# Nanobody variants against a PemK/MazF family toxin

The target is a type II toxin-antitoxin system PemK/MazF family toxin from *Piscibacillus salipiscarius*.

Target sequence: MKSKSEFDVKRGMILLANLKGLLTSKYGTLKPVLVIQNDKGNKHSPCTIVVVSNGEKDKRGFFVWDFDLVFTIDKKRLQSFIGYILSDELWKIQDTLNQSLISVKQS

Starting nanobody, numbered sequentially along the chain: EVQLVESGGGLVQPGGSLRLSCAASGSGFRVVSSAWYRQAPGKGRELVAGINRDGSTFYADSVKGRFTISRDNAKNTLYLQMNSLRPEDTAVYYCAFVVRPLDTGDWRDYWGQGTLVTVSS

Structure prediction before any mutation:
Amino acid sequence: MKSKSEFDVKRGMILLANLKGLLTSKYGTLKPVLVIQNDKGNKHSPCTIVVVSNGEKDKRGFFVWDFDLVFTIDKKRLQSFIGYILSDELWKIQDTLNQSLISVKQS
Amino acid sequence: EVQLVESGGGLVQPGGSLRLSCAASGSGFRVVSSAWYRQAPGKGRELVAGINRDGSTFYADSVKGRFTISRDNAKNTLYLQMNSLRPEDTAVYYCAFVVRPLDTGDWRDYWGQGTLVTVSS
């Protein structure tokens, strides 16, 4: 039996996650992920939604998030706690995700 | 490779204090974050407190104001100061470190074997 933690996952948590089978083998299997699913969903679903980082940090010390790598994953893939994102950074991430989806024209 | 050894557990009365230590050994890696978890009999494991490399901290609501996580980088040792202990704090406490190898490669975590804390009259 793994001794990994079974704890409540919250939006804004940065966790180490096992991404085996989701990425090509050249990326490795354990990566930092940011939980972006709302906490109602986190509480009631076996899955959550994450954004992946390759582990690089910008000059301010924040993880660089790869918005090409957004996954719904089983919570069992989540392992050790790394940190919590600041609210301002979470807002920027949400804004970035929305921009990739938005080209709204007046009809 | 990293090995983690917890210590400082024991029997204490309600309202008492304990200080847990987690000493890390090994080289060739950079610590990204460390955290304390606990597991009470018959229950799942709970994240208690965490500290990342920049020194920012996280605490579970159940321990805020009573527990303080800290780290001594020179000794590669993680601490948990537990004050105002309650019977519901009784658990095996585990430390974990998230590390990154100094060269490119997979991130890893390492876990200690645990130290028992019993809070009882």

All structures and binding effects here are computed, and however plausible they seem, none has been measured.

## p.Ser33Met + p.Asn52Leu

This variant is predicted to destabilize the complex severely. In the parent, the starting nanobody, CDR1 Ser33 hydrogen-bonds to the backbone of target Phe81 and packs against target Ile82, while CDR2 Asn52 only grazes Ile82. The variant has no reliable binding pose. Methionine may be too long to fit against this target strand, though the leucine could also contribute.

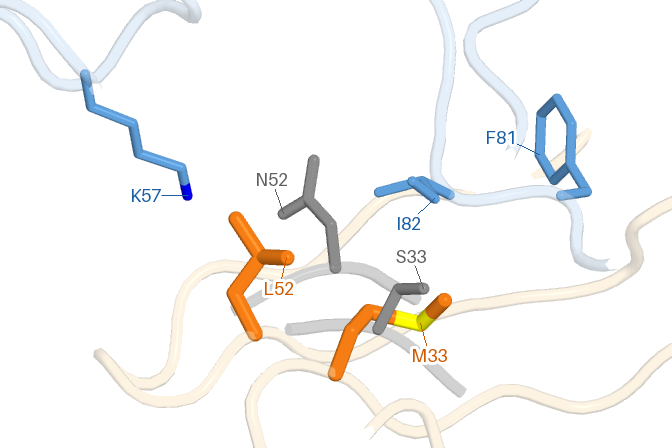
p.Ser33Met + p.Asn52Leu near target Lys57, Phe81 and Ile82, with old side chains gray, new ones orange and target residues blue. Dashes in these pictures mark polar contacts in a single prediction; the text counts only contacts that most of the models share.

## p.Val98Ala + p.Asp106Pro

Predicted affinity decreases sharply with this CDR3 pair. Val98 packs against target Ile82 and Asp106 against target Gly28 in the parent, but the variant cannot be placed with confidence. Alanine offers less hydrophobic surface and proline restricts the loop backbone, so either could be responsible.

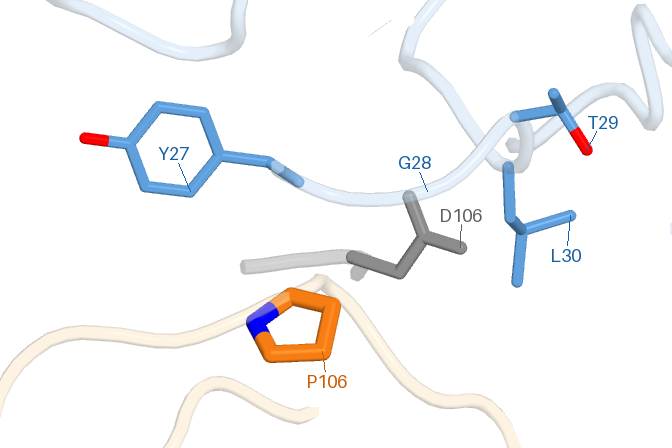
p.Asp106Pro beside target Tyr27, Gly28, Thr29 and Leu30.

## p.Ser34Gln + p.Asn52Val

The variant is expected to be a stronger binder and becomes the parent. CDR1 position 34 makes no stable target contact as either residue. Val52 lightly touches target Phe81 and Gly83 as well as Ile82. Elsewhere in the nanobody, Ala35 gains packing on target Phe81 and Leu47 loses it on target Phe7. The pair may help CDR1 and CDR2 settle against the strand.

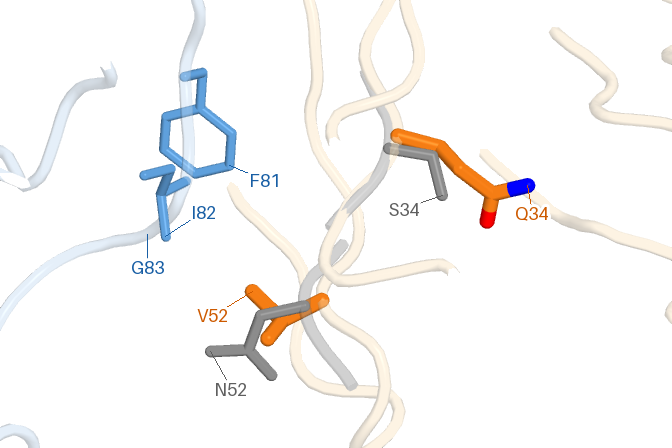
p.Ser34Gln + p.Asn52Val with target Phe81, Ile82 and Gly83.

## p.Trp107Ile + p.Arg108Met

Predicted affinity is essentially unchanged, and the parent stays. CDR3 Trp107 covers target Leu16, Leu30, Pro32, Gly55, Phe63 and Ile82; isoleucine keeps only Leu16, Pro32 and Phe63. Position 108 remains marginal. Nanobody Leu47 regains target Phe7, while Ala35 loses its packing on target Phe81. A smaller hydrophobic side chain appears sufficient for this greasy patch.

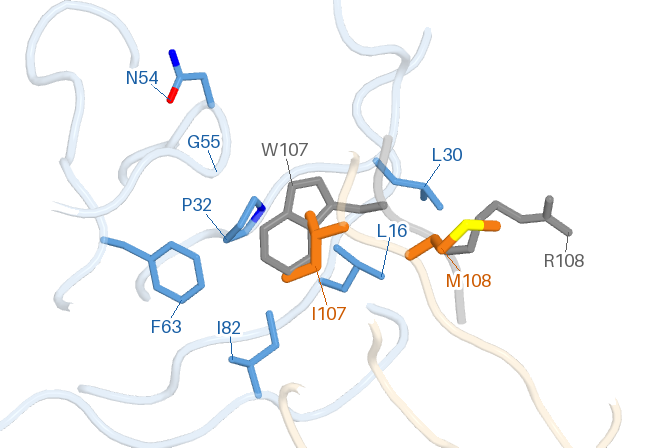
p.Trp107Ile + p.Arg108Met by target Leu16, Leu30, Pro32, Gly55, Phe63 and Ile82.

## p.Ser33Asn + p.Val98Ile

This pair is expected to make a much weaker binder, with no dependable pose. In the parent, Ser33 lies against target Phe81 and Ile82, and Val98 against target Ser80 and Ile82. Both substitutions preserve chemical character but add bulk, which suggests little spare room along the strand.

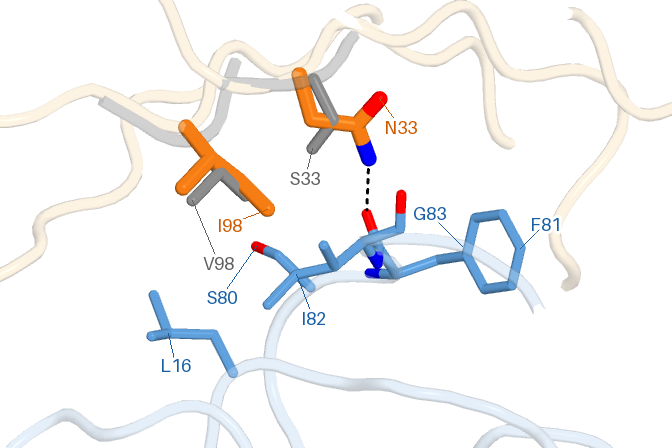
p.Ser33Asn + p.Val98Ile along target Ser80 to Gly83, with Leu16.

## p.Ser33Lys + p.Ile51Leu

A large decrease in affinity is predicted, and no convincing pose emerges. CDR2 Ile51 only brushes target Phe81 in the parent, whereas Ser33 hydrogen-bonds to its backbone. A long, charged lysine in that close position is the likelier problem, although it is not tested alone.

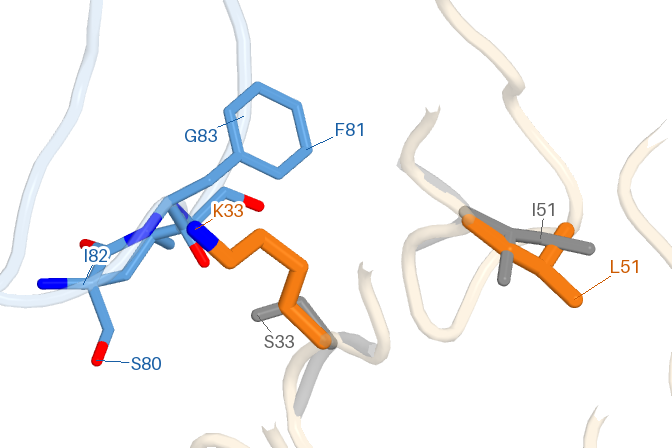
p.Ser33Lys + p.Ile51Leu overlaid on the parent's pose, by target Ser80 to Gly83.

## p.Val32Leu + p.Ala35Tyr

These CDR1 substitutions are predicted to destabilize the complex greatly. The parent's Val32 barely reaches target Ile82, and its Ala35 packs on target Phe81. The variant's placement is uncertain, but a tyrosine ring plausibly crowds a space that suits a methyl group.

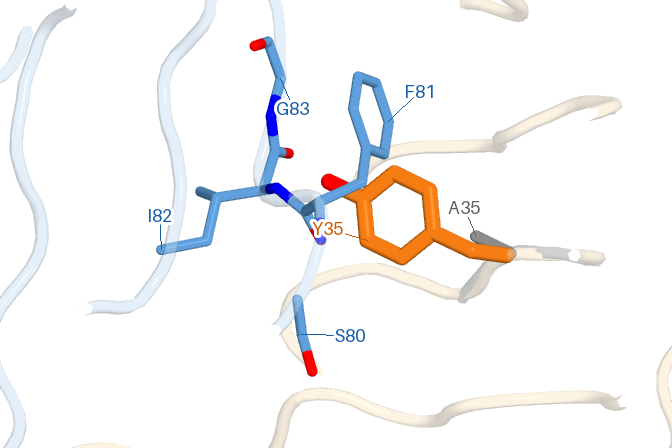
p.Ala35Tyr overlaid on the parent's pose, by target Ser80 to Gly83.

## p.Gly50Asn + p.Val98Ala

The variant is expected to bind far more weakly and has no trustworthy pose. Asparagine adds a side chain where CDR2 Gly50 skims target Phe81, and alanine trims the valine that packs on target Ser80 and Ile82. Both variants containing Ala98 fare badly, which casts suspicion on it without isolating it.

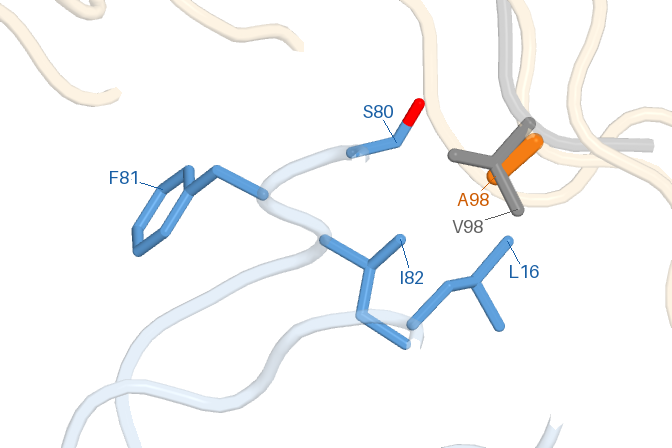
p.Val98Ala near target Leu16, Ser80, Phe81 and Ile82.

## p.Ser33Tyr + p.Gly50Met

Predicted affinity decreases steeply. The parent's Ser33 and Gly50 both lie near target Phe81, and with large side chains at both positions no reliable pose is found. The extra bulk probably keeps the nanobody from approaching the strand.

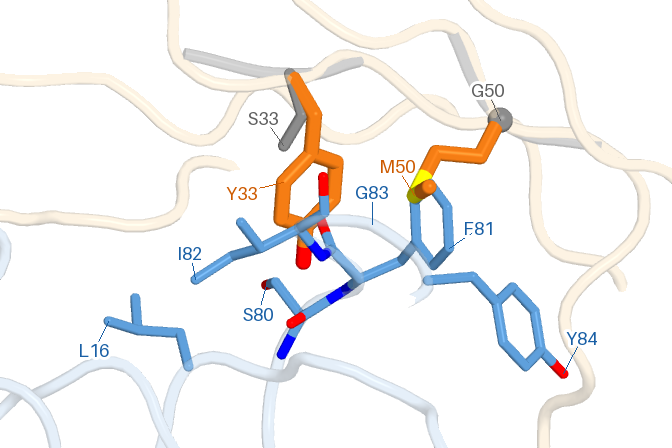
p.Ser33Tyr + p.Gly50Met overlaid on the parent's pose, by target Leu16 and Ser80 to Tyr84.

## p.Arg100Leu + p.Asp109Glu

This CDR3 pair is predicted to destabilize the complex substantially. Arg100 hydrogen-bonds to the backbone of target Gly55, while leucine, with no side-chain donor, makes no lasting contact. Asp109 packs on target Leu16 and Ser80 and hydrogen-bonds to target Gln79 and Ser80. The longer glutamate still bonds to Ser80 but only packs on Gln79, and loses Leu16. Nanobody Trp107 also loses target Leu30. These polar anchors seem to need the right reach and chemistry, though their shares cannot be separated.

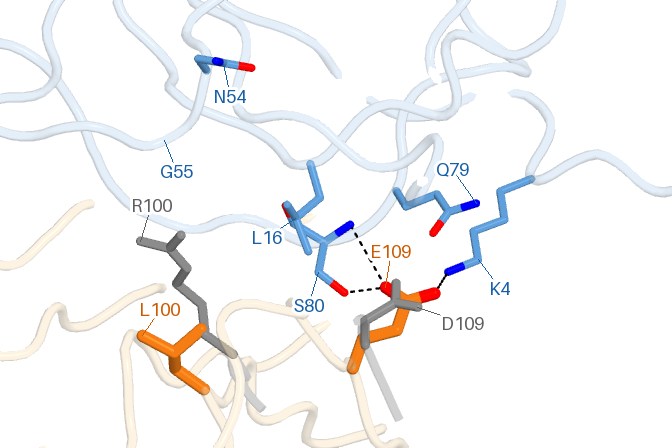
p.Arg100Leu + p.Asp109Glu with target Leu16, Gly55, Gln79 and Ser80.

## p.Val32Leu + p.Val98Thr

A much weaker binder is expected, and the pose is unresolved. Threonine resembles Val98 in shape but would bring a hydroxyl to its contact with hydrophobic target Ile82. Val32 hardly touches that residue, yet Leu32 has already appeared in a poor variant, so neither substitution can be singled out.

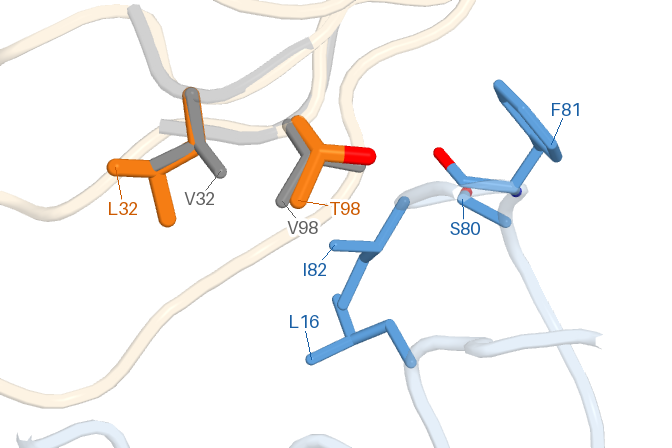
p.Val32Leu + p.Val98Thr overlaid on the parent's pose, by target Leu16, Ser80, Phe81 and Ile82.

## p.Ser33Leu + p.Arg100Trp

Here predicted affinity decreases heavily, with no credible pose. The parent's Ser33 and Arg100 hydrogen-bond to the target backbone at Phe81 and Gly55, respectively. Leucine may crowd the first site, and rigid tryptophan is unlikely to mimic arginine's flexible reach at the second.

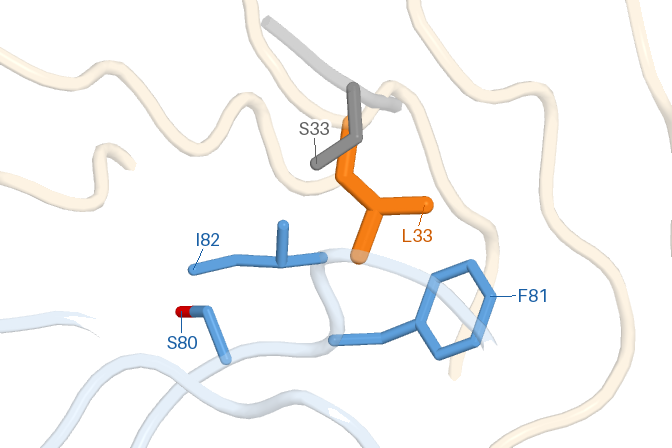
p.Ser33Leu overlaid on the parent's pose, by target Ser80, Phe81 and Ile82.

## p.Gln34Ser + p.Asp103Ser

The variant is expected to bind about as well as the parent, which is retained. Restored Ser34 just touches target Phe81, where Gln34 has no stable contact, and CDR3 position 103 has none as either residue. This hints that the earlier gain owes more to Val52 than to Gln34.

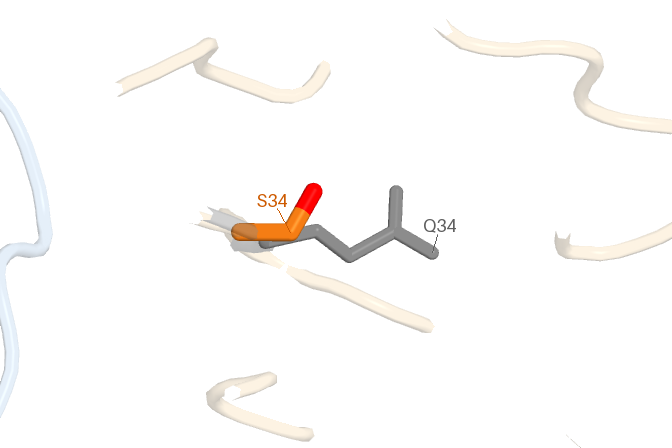
p.Gln34Ser, with no target residue close enough to draw.

## p.Ser33Met + p.Ala35Gly

The pair is predicted to destabilize the complex markedly, leaving no well-defined pose. Glycine removes the Ala35 methyl group that packs on target Phe81, and methionine again enlarges position 33 beside target Phe81 and Ile82. Shrinking one residue apparently does not make room for the other.

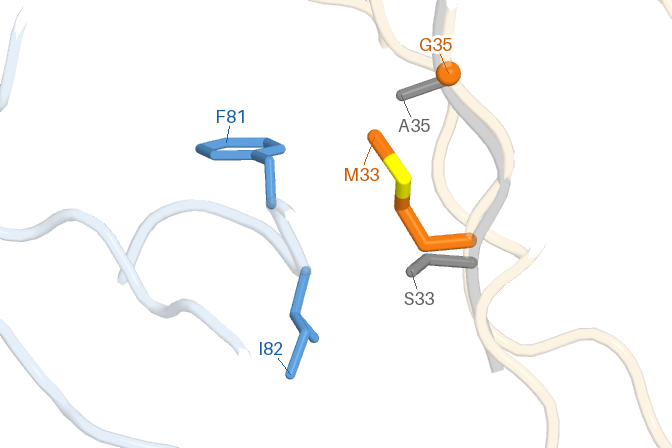
p.Ser33Met + p.Ala35Gly near target Phe81 and Ile82.

## p.Asp54Glu + p.Trp107Phe

Predicted affinity increases, and this variant becomes the parent. CDR2 Asp54 has no stable contact, while the longer glutamate just reaches positively charged target Lys57. Phe107 keeps tryptophan's packing on target Leu16, Pro32, Gly55 and Phe63 but gives up Leu30 and Ile82. A better-fitting ring or a weak charge attraction could help; the contacts do not settle which.

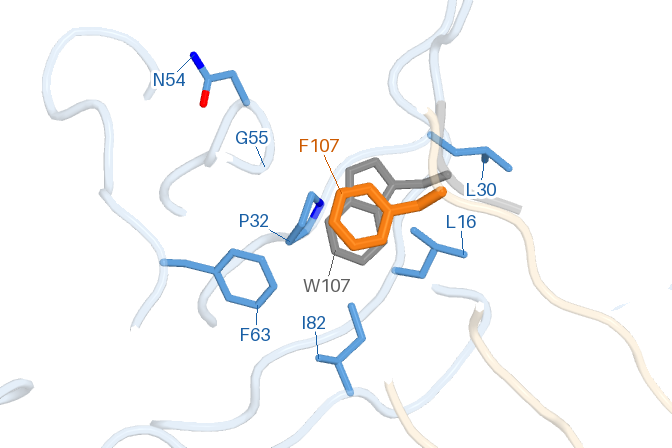
p.Trp107Phe with target Leu16, Leu30, Pro32, Gly55, Phe63 and Ile82.

## p.Val52Phe + p.Asp109Leu

This variant is expected to be a far weaker binder and lacks a reliable pose. Leucine cannot make Asp109's side-chain hydrogen bonds to target Gln79 and Ser80. Phenylalanine may also be too large where Val52 skims target Ile82 and Gly83.

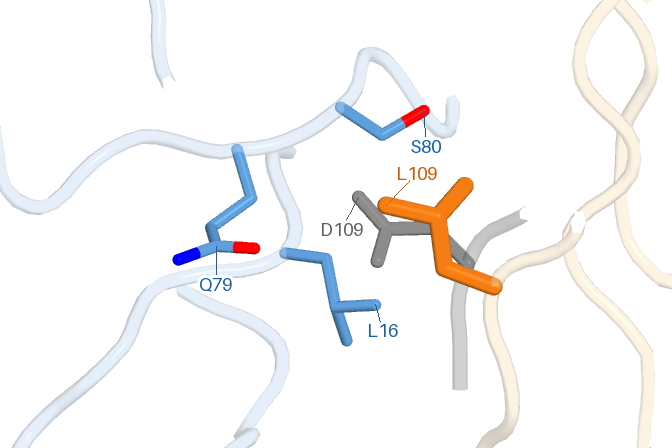
p.Asp109Leu beside target Leu16, Gln79 and Ser80.

## p.Val52Asp + p.Arg53Glu

These CDR2 substitutions are predicted to stabilize the complex and are carried forward. Arg53 has no stable target contact, whereas Glu53 forms a salt bridge with target Lys57. Asp52 lightly touches target Ile82 and Gly83, as valine does, and also Phe81. Nanobody Val98 gains packing on target Leu16. Charge complementarity with Lys57 is the likeliest explanation, though neither substitution is isolated.

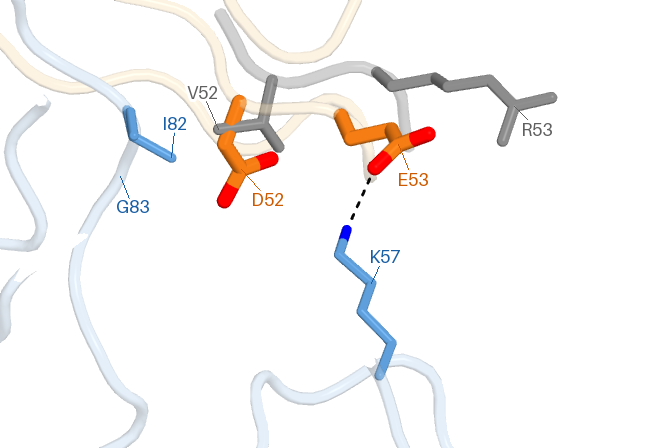
p.Val52Asp + p.Arg53Glu with target Lys57, Ile82 and Gly83.

## p.Val31Ile + p.Ser33Gly

No appreciable change in affinity is predicted, so the parent stays. CDR1 position 31 makes no stable contact either way. Gly33 loses serine's hydrogen bond and only grazes target Phe81 and Ile82, while target Ser80 gains packing from nanobody Val98 and a hydrogen bond from framework Trp111. These may compensate, but small size seems to matter more at position 33 than the hydroxyl.

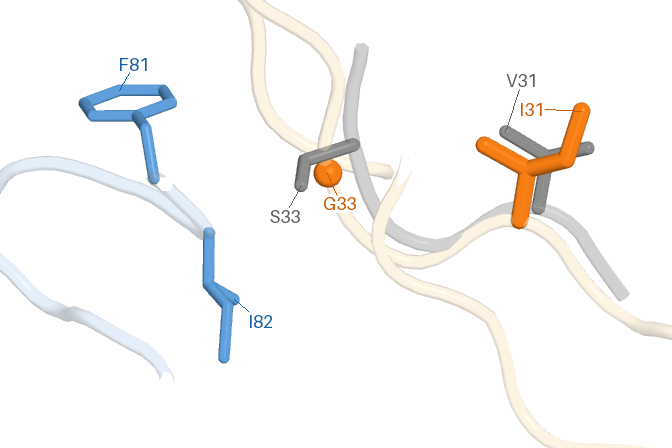
p.Val31Ile + p.Ser33Gly with target Phe81 and Ile82.

## p.Val31Ile + p.Arg108Ala

The complex is predicted to be about equally stable, and neither substitution is kept. Ile31 again has no stable target contact, and Ala108 brushes target Leu16 and Leu30 just as arginine does. The long, charged side chain at 108 appears dispensable.

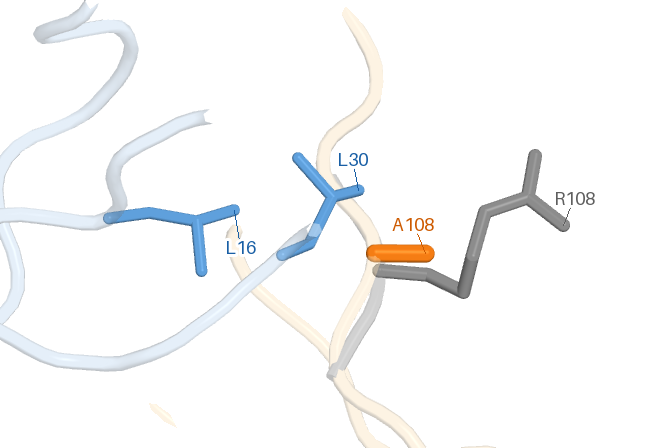
p.Arg108Ala near target Leu16 and Leu30.

## Final design

The best design is the variant from p.Val52Asp + p.Arg53Glu. Relative to the start it carries p.Ser34Gln + p.Asn52Asp + p.Arg53Glu + p.Asp54Glu + p.Trp107Phe. It is expected to be a much stronger binder, and its interface is modelled with confidence.

Final sequence: EVQLVESGGGLVQPGGSLRLSCAASGSGFRVVSQAWYRQAPGKGRELVAGIDEEGSTFYADSVKGRFTISRDNAKNTLYLQMNSLRPEDTAVYYCAFVVRPLDTGDFRDYWGQGTLVTVSS

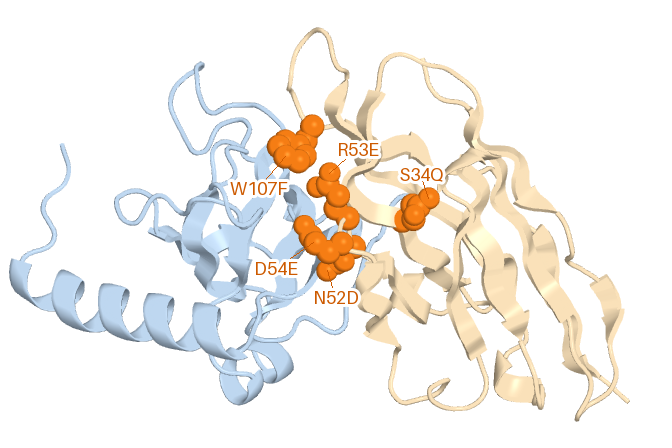
The final complex, with the target pale blue, the nanobody pale orange and side chains that differ from the start as orange spheres.

## What the predictions favor

The interface centers on the target strand from Gln79 to Tyr84. The predictions favor small nanobody residues against it: serine or glycine at 33, Ala35 and Gly50, with Val98 on target Ile82 and Leu16. Nanobody Tyr37, Leu47 and Phe58, never varied, surround target Phe81. Tyr37 and Leu47 also pack on target Phe7, Phe58 packs on target Tyr84, and Arg45 makes a backbone hydrogen bond with target Glu6.

The target patch of Leu16, Pro32 and Phe63 suits a hydrophobic residue at nanobody position 107, phenylalanine in the best design. The favored polar contacts are nanobody Asp109 with target Gln79 and Ser80, Arg100 with the target Gly55 backbone, and an acidic CDR2, notably Glu53, with target Lys57. Nanobody positions 31, 34, 103 and 108 tolerate the changes tried.

The predictions argue against added bulk at nanobody positions 33, 35 and 50, and against replacing Val98, Arg100 or Asp109, even conservatively at 98 and 109. Because every variant pairs two substitutions, these single-position preferences remain inferences.